# Minibinder mutations against a Bacteroidia thioesterase domain-containing protein

The target is a thioesterase domain-containing protein from Bacteroidia.

Target sequence: MRKIINPFVHSKQHDYKCFGCSPLNDIGLQLEFWEDDHDVVCKWRPKKRFEGYMNVVHGGIQATLHDEVASWAVYTQCKTAGVTSNLDVRYKHPLMITDDEIAIRAHIETINRRLAIFKTTIEDHNGKLCSIGKVTYFLFPQDIAREKYHYPGVDAFFE

Starting binder: DDDDEDDDDIEDFVFLGRFLLDFLKDKGVDISTEEGQKEVLARLKEWFGDDFDDAQVEKILRRVQ

Co-folded model of the target and the binder:
């Protein structure tokens, strides 16, 4: 797997506090990502502060994980910025909060000029499938991505 | 069979179209003029034209405003 660099951390253009992925947001998830062939993978250790029911990762936090891994696949595989159009999550098994690392994965199923549709999965440390996402991103044209959303080009994510 | 299904087909793209409209306004396009309306419509056709006919794109333009 190849590490995906977060190019937004050093931006002088805006204060970068993304709830999912900014290491500068001390109450956020501070997610990191890797490229694994045609997939984007996030490995994450759940914390108690993100529980919903006792020792189960809150369903809304799981939805954030599905959305965020898809958004990073937009940056690195669709090579633009985008906005979530639809986030459909199905919960199969409770995602238990343990000291162990979990895996969140995004795979592109459909892509065209205007949108990408991802299949996303969350697996616990034993490889049990806990939830599945179908995430639809609308893709911005390059002028919008670069000028309004500060997309730095795909090469910035791998240096 | 429902006409609501056709409206649902464009509804998600109305959301996306608002981002395009806001960007064009930031670049100085005046949507209150005929020229501005034509410019926004042309860009929407460029972006959506493969999936939607001219009538559907015009409906998107009306809905984003």
């Amino acid at each position: 797997m190849r590490k995906i660099i977060n190019p937004f951390v050093h931006s002088k253009q805006h204060d970068y506090k993304c709830f999912g992925c900014s290491p500068l947001n001390d109450i956020g998830l501070q997610l990191e990502f890797w490229e694994d062939d045609h997939d984007v993978v996030c490995k994450w250790r759940p914390k108690k502060r993100f529980e919903g029911y006792m020792n189960v990762v809150h369903g809304g936090i799981q939805a954030t994980l599905h959305d965020e891994v898809a958004s990073w696949a937009v940056y690195t595989q669709c090579k633009t910025a985008g906005v979530t159009s639809n986030l459909d999550v199905r919960y199969k098994h409770p995602l238990m909060i343990t000291d162990d690392e979990i895996a969140i994965r995004a795979h592109i199923e459909t892509i065209n000029r205007r949108l990408a549709i991802f299949k996303t999965t969350i697996e616990d440390h034993n490889g049990k499938l806990c939830s599945i996402g179908k995430v639809t991103y609308f893709l911005f044209p390059q002028d919008i991505a670069r000028e309004k959303y500060h997309y730095p080009g795909v090469d910035a994510f791998f240096e | 069979d429902d006409d609501d299904e056709d409206d649902d087909d464009i509804e998600d793209f109305v959301f996306l179209g608002r981002f395009l409209l806001d960007f064009l306004k930031d670049k100085g396009v005046d949507i209150s003029t005929e020229e501005g309306q034509k410019e926004v419509l042309a860009r929407l056709k460029e972006w959506f034209g493969d999936d939607f006919d001219d009538a559907q794109v015009e409906k998107i333009l009306r809905r984003v405003q």

Every structure and outcome here comes from computational prediction, and none rests on a binding measurement.

## Trial 1: L16K and F23Y

With L16K and F23Y in helix 1, the binder is predicted to bind worse. Its L16 originally rests against target F138 and F140, and F23 against target D143, I144 and E147. The variant cannot be placed reliably, so its contacts are unknown. Adding a charge and a hydroxyl to this nonpolar face may make it harder to bury. The starting design remains the parent.

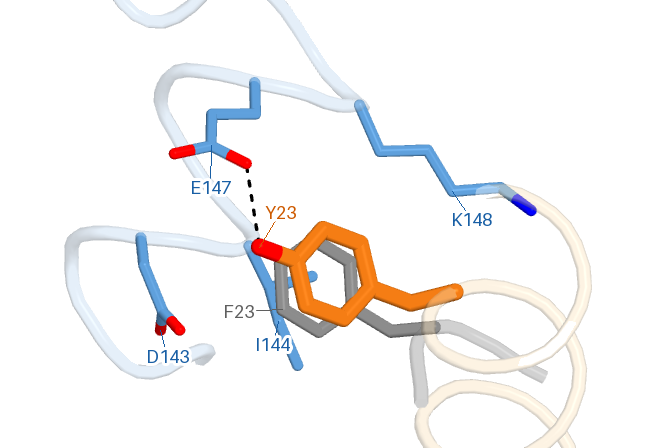
F23Y near target D143, I144, E147 and K148, with the old side chain gray, the new one orange and the target's residues blue. These views use one predicted model apiece and draw its polar contacts as dashes; the text counts only contacts that most of the models share.

## Trial 2: D12Q, D22T, F23L and D26K

Together, D12Q, D22T, F23L and D26K are expected to hurt badly. In the parent, D12 contacts target F138, while D22 and D26 graze target K148. The variant's position is uncertain. Losing the F23 ring and putting a lysine beside K148 are both plausible costs, and the set is dropped.

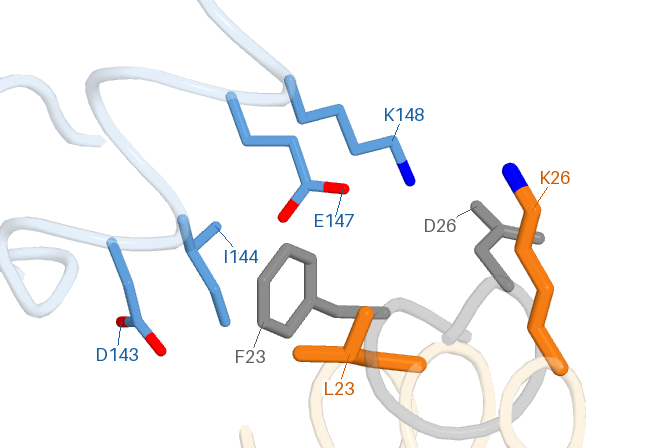
F23L and D26K beside target D143, I144, E147 and K148.

## Trial 3: W47D

W47D, in helix 2, is predicted to bind better. The tryptophan lies against target R114, F140, P141 and I144, with backbone hydrogen bonds to R113 and R114. Aspartate only brushes R113, R114 and P141. Binder F48 and D51 lose their contact and salt bridge, respectively, with R114, but L16 now reaches R114 and L20 reaches P141. Removing the bulky ring may let helix 1 settle closer, and an acid suits the nearby arginines. This variant becomes the parent.

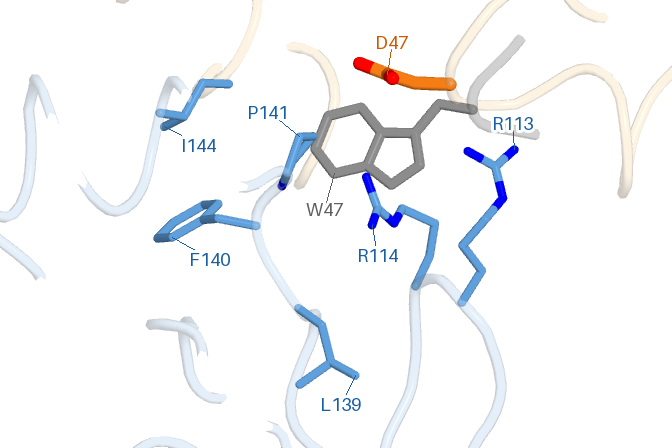
W47D with target R113, R114, F140, P141 and I144.

## Trial 4: L20M and F23L

The L20M and F23L variant is predicted to bind much worse and is discarded. In the parent, L20 contacts target P141 and I144, and F23 also covers I144. No dependable bound structure emerges. A flexible methionine and a smaller leucine may cover this patch poorly, though their effects cannot be separated.

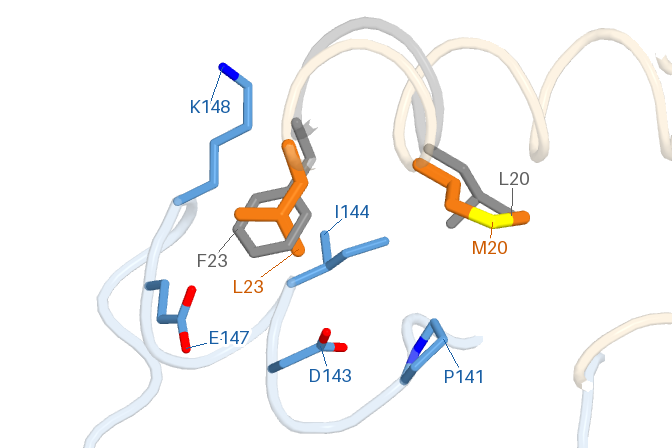
F23L and L20M around target P141, D143, I144 and E147.

## Trial 5: F19Q, L20Y, D26V and D47R

Combining F19Q, L20Y, D26V and D47R is expected to hurt greatly. The parent's F19 sits against target V83, F140 and Y149, L20 against P141 and I144, and D26 pairs with K148. The new arrangement is unresolved. Glutamine brings polarity to a hydrophobic patch, valine cannot form a salt bridge, and arginine may repel target R113 and R114. The parent stays.

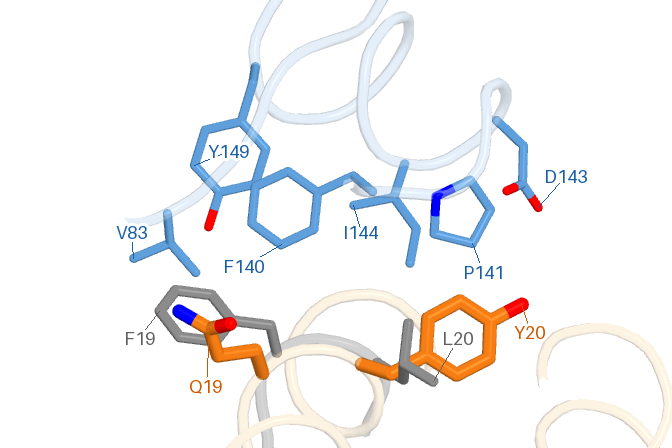
F19Q and L20Y, laid onto the parent's pose, near target V83, F140, P141, I144 and Y149.

## Trial 6: F15V and F23V

F15V with F23V is predicted to bind far worse. The parent's F15 meets target V83 and F138, while F23 lies along the target helix bearing I144. The model finds no convincing placement for the variant. Valine has less reach and favors helices less, and either could matter. Both phenylalanines stay.

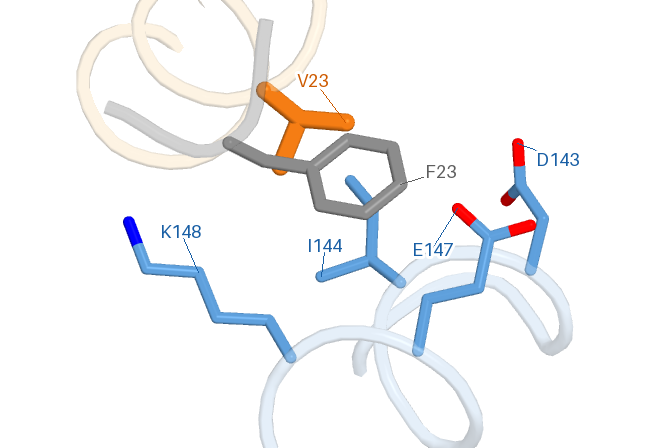
F23V facing target D143, I144, E147 and K148.

## Trial 7: F13W and F19I

The pair F13W and F19I is expected to help. Binder F13 contacts only target F138, whereas tryptophan extends to R114 and L115 as well. Isoleucine keeps F19's contact with target F140 but gives up V83 and Y149. Binder D51 gains a hydrogen bond to N112, and D26 loses its salt bridge to K148. The indole's broader coverage could explain the gain, but neither mutation is tested alone. Both enter the parent.

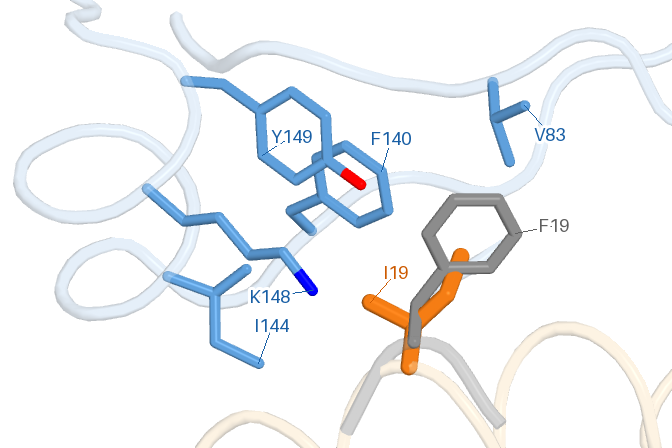
F19I among target V83, F140, I144 and Y149.

## Trial 8: F15H and R43Q

With F15H and R43Q, the design is predicted to bind much worse. The parent's F15 touches target V83, and R43 in helix 2 forms a salt bridge with target D143. The variant has no trustworthy docked structure. A more polar ring and a lost charge pair could each contribute, and neither mutation is kept.

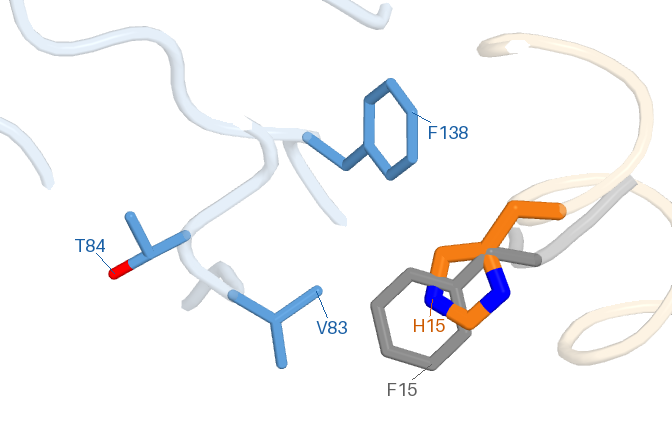
F15H next to target V83, T84 and F138.

## Trial 9: D12Y

D12Y alone is expected to hurt severely. The aspartate lies against target F138, and with tyrosine the binder's placement becomes uncertain. An aromatic partner might seem natural for F138, but this spot may lack room for a large ring. The parent keeps D12.

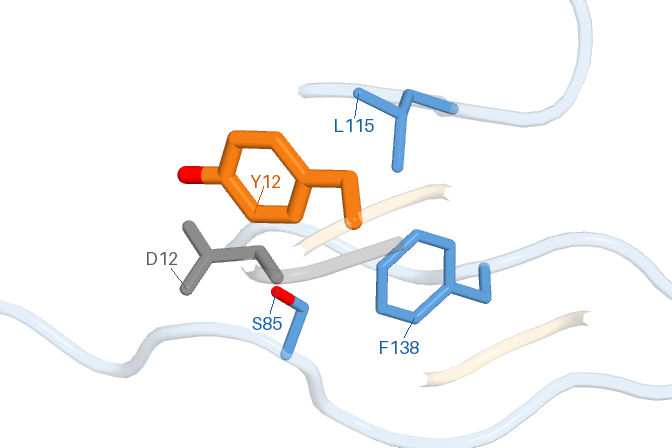
D12Y close to target S85, L115 and F138.

## Trial 10: W13I, F15T, E46Y and D51Y

The variant carrying W13I, F15T, E46Y and D51Y is predicted to bind far worse. I13 retains target F138 but loses R114 and L115, T15 lets go of V83, and D12 leaves F138. Y46 only skims target R113, where E46 makes a backbone hydrogen bond. Y51 keeps the hydrogen bond to target N112 and adds side-chain contact there, apparently too little compensation. The set is dropped.

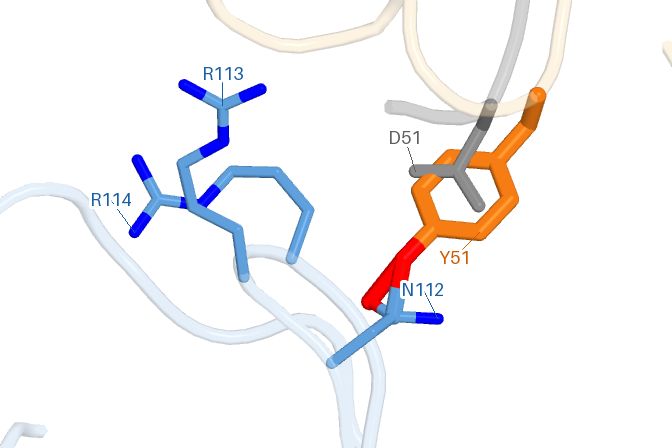
D51Y by target N112, R113 and R114.

## Trial 11: D26E

D26E is predicted to leave binding about the same. The parent's aspartate has no lasting contact, while the longer glutamate forms a salt bridge with target K148. Exposed charge pairs compete with water, which may be why this one adds so little. The parent is unchanged.

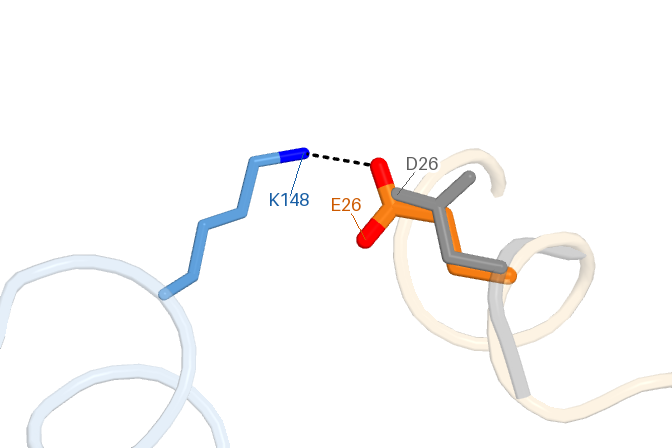
D26E and target K148.

## Trial 12: D9V, W13F, I19F and K27Q

Making D9V, W13F, I19F and K27Q together is expected to hurt substantially. Position 9 stays clear of the target. F13 loses target L115, and Q27 replaces a salt bridge to target E147 with a glancing contact. Yet F19 regains V83 and Y149, F15 regains F138, and D26 pairs with K148. These gains evidently do not compensate, though no single cause is isolated. The parent stays.

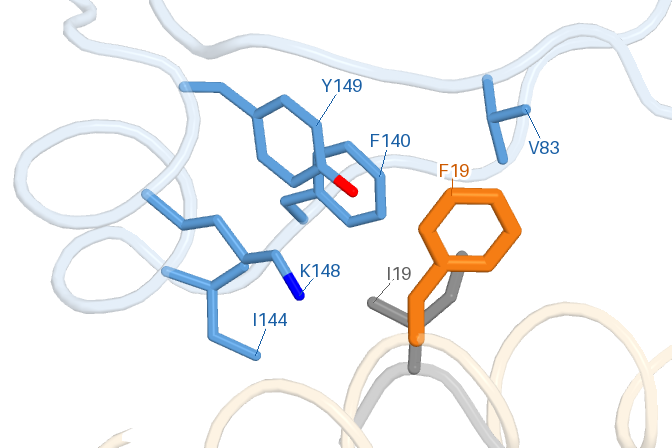
I19F amid target V83, F140, I144 and Y149.

## Trial 13: I19V and L20E

I19V plus L20E is predicted to bind much worse and is set aside. V19 keeps target F140 and adds I144, and F15 picks up F138. E20 stays against I144 but loses P141. In the binder's loop, D50 loses its salt bridge to target R113 and D51 its hydrogen bond to N112. Placing a carboxylate against nonpolar I144 is a plausible cost.

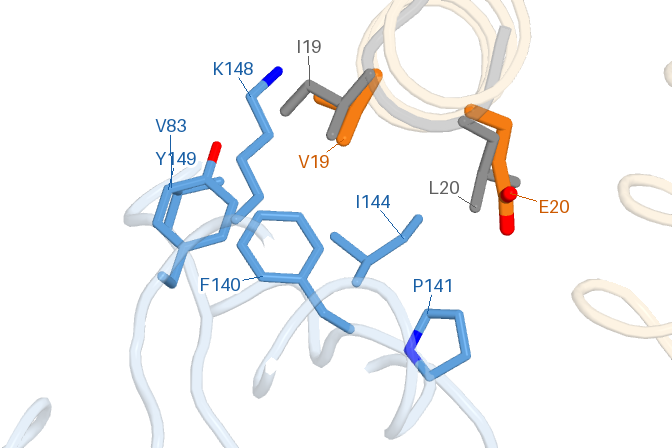
I19V and L20E near target F140, P141 and I144.

## Trial 14: L20I, G49K, D50G and D51N

With L20I, G49K, D50G and D51N, the binder is predicted to bind far better. I20 keeps target I144 and releases P141, and D12 loosens from F138. In the loop, K49 makes a backbone hydrogen bond to target R113, which G49 only grazes. G50 trades the salt bridge to R113 for a backbone hydrogen bond to N112. N51, replacing an aspartate bonded to N112, hydrogen-bonds to the backbone of both N112 and R114 and rests against R113. Binder D47 gains backbone hydrogen bonds to R113 and R114 and firmer contact with P141.

Glycine's flexibility and asparagine's ability to both donate and accept hydrogen bonds may let the two loops fit together. Credit belongs to the set, and all four pass into the parent.

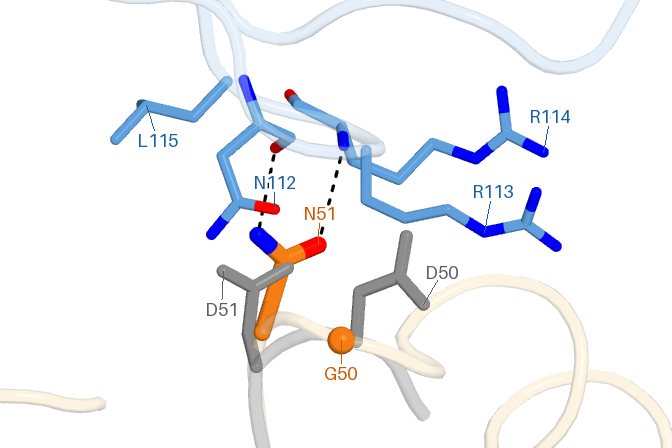
D51N and D50G along target N112, R113, R114 and L115.

## Trial 15: D3E

D3E is expected to make essentially no difference. Neither acid engages the target from this N-terminal loop, and the charge is conserved. The parent keeps D3.

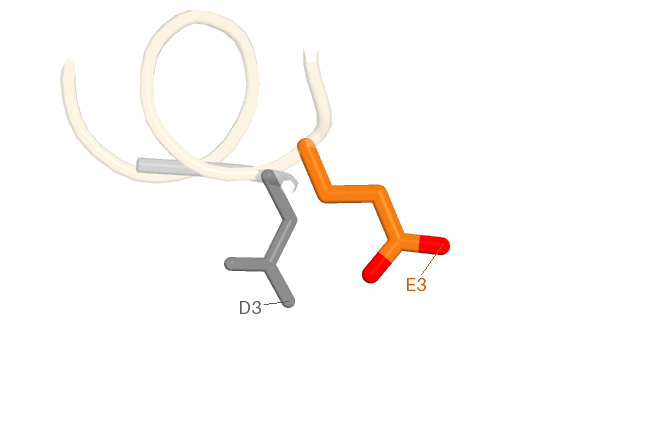
D3E, with no target residue near enough to draw.

## Trial 16: D12M

The D12M variant is predicted to bind worse. Methionine presses against target S85 and F138, which aspartate only brushes, and binder F23 gains K148. However, D47 loses its salt bridge to target R114, and K49 its backbone hydrogen bond to R113. Extra bulk here may shift the binder away from its best fit at the loop. D12 stays.

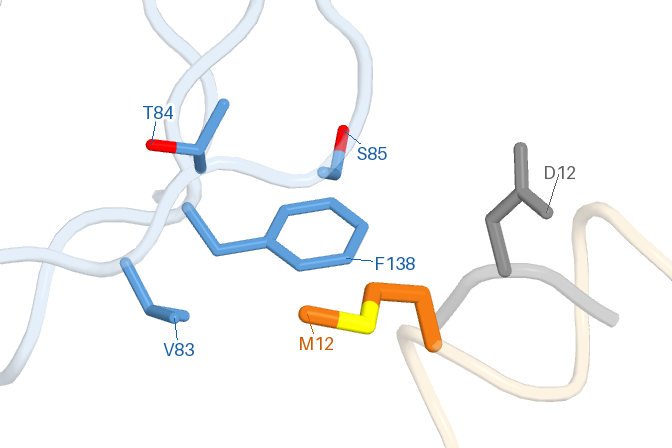
D12M alongside target V83, T84, S85 and F138.

## Trial 17: D12Y

On the current parent, D12Y is expected to hurt badly. Tyrosine makes fuller contact with target F138 than aspartate does, but the salt bridge between binder D47 and target R114 disappears. As with methionine, a local gain comes with a distant loss, suggesting a shifted fit. The mutation is dropped.

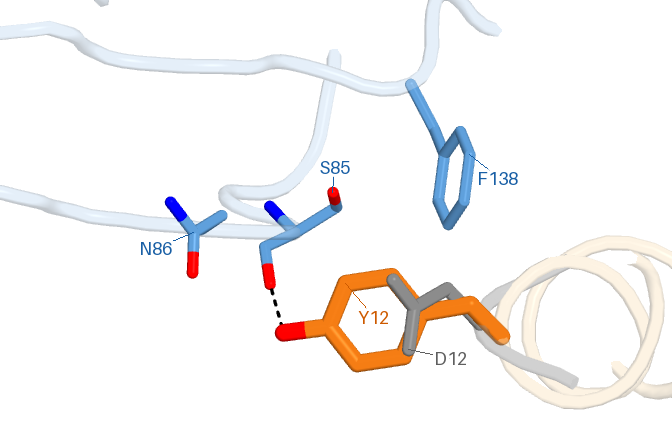
D12Y near target S85, N86 and F138.

## Trial 18: D12F, W13F, F15L and I20M

The combination of D12F, W13F, F15L and I20M is predicted to bind far worse. F12 scarcely reaches target F138, F13 loses R114, and L15 no longer holds V83. M20 adds P141 to its I144 contact, but the D47 salt bridge to R114 is lost. Staying hydrophobic seems insufficient when side-chain shapes change. The parent stays.

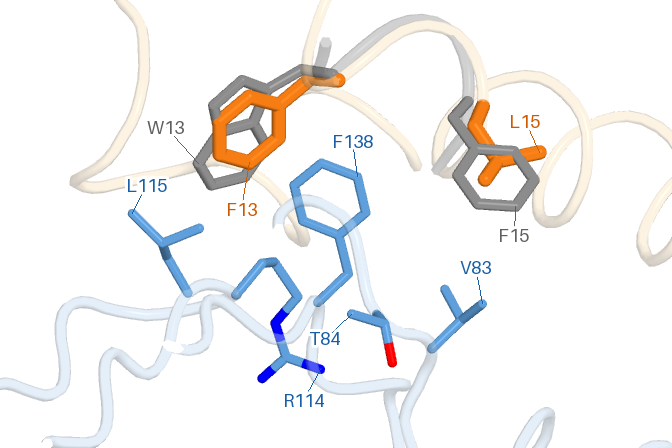
W13F and F15L with target V83, R114, L115 and F138.

## Trial 19: D47W, N51Q, D53T and A55S

D47W, N51Q, D53T and A55S together are expected to hurt greatly. W47 adds contact with target R113, R114 and F140 but cannot form aspartate's salt bridge, and binder L16 loses R114. Q51 hydrogen-bonds to R114 but loses asparagine's bonds to the target backbone. K49's backbone bond moves from R113 to R114, while positions 53 and 55 stay off the interface. The result agrees with trial 3's preference for aspartate, although Q51 may contribute. None is kept.

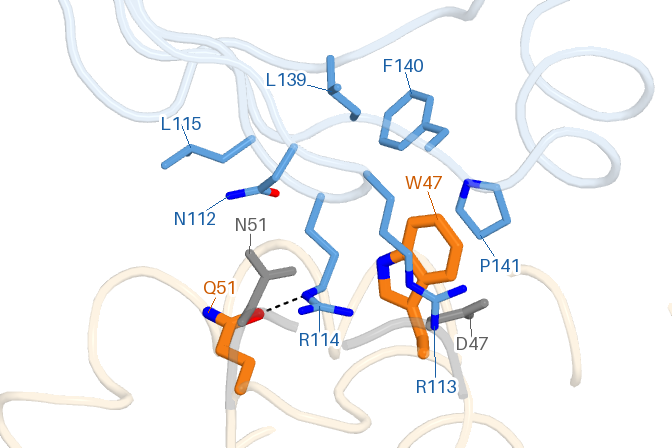
D47W and N51Q beside target N112, R113, R114, F140 and P141.

## The final design

The best design comes from trial 14 and is predicted to bind far better than the start, with a confidently modelled interface. It carries F13W, F19I, L20I, W47D, G49K, D50G and D51N.

Final binder: DDDDEDDDDIEDWVFLGRIILDFLKDKGVDISTEEGQKEVLARLKEDFKGNFDDAQVEKILRRVQ

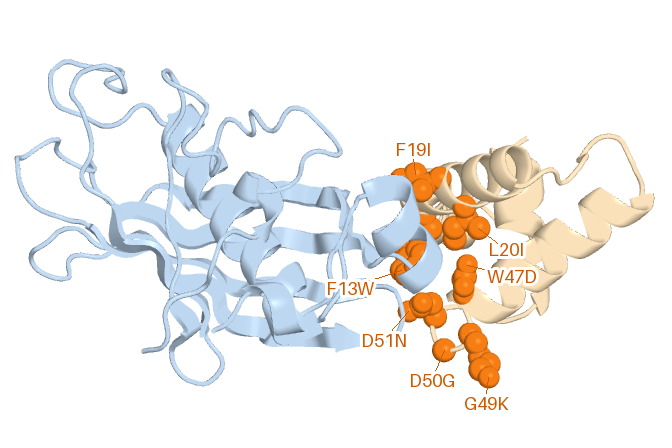
The final complex, with the target pale blue, the binder pale orange and side chains that differ from the start as orange spheres.

## What this target wants

The predictions favor a hydrophobic face on binder helix 1: W13 against target R114, L115 and F138, F15 against V83, L16 against R114, F138 and F140, I19 against F140, and I20 and F23 against I144. Binder K27 and R43 supply positive partners for target E147 and D143. These preferences come from combined mutations, so individual contributions remain uncertain.

At the target's N112 to R114 loop, the predictions favor acids at binder positions 46 and 47 for the arginines, F48 against R114, and K49, G50 and N51 making hydrogen bonds that involve the backbone.

They disfavor tryptophan at 47 and methionine or tyrosine at 12, each tested singly against aspartate. Every variant that replaces F15 or F23, or puts a charge at 16 or 20, is also predicted to bind worse. Added contact alone is a poor guide, especially when it costs the fit between the two loops.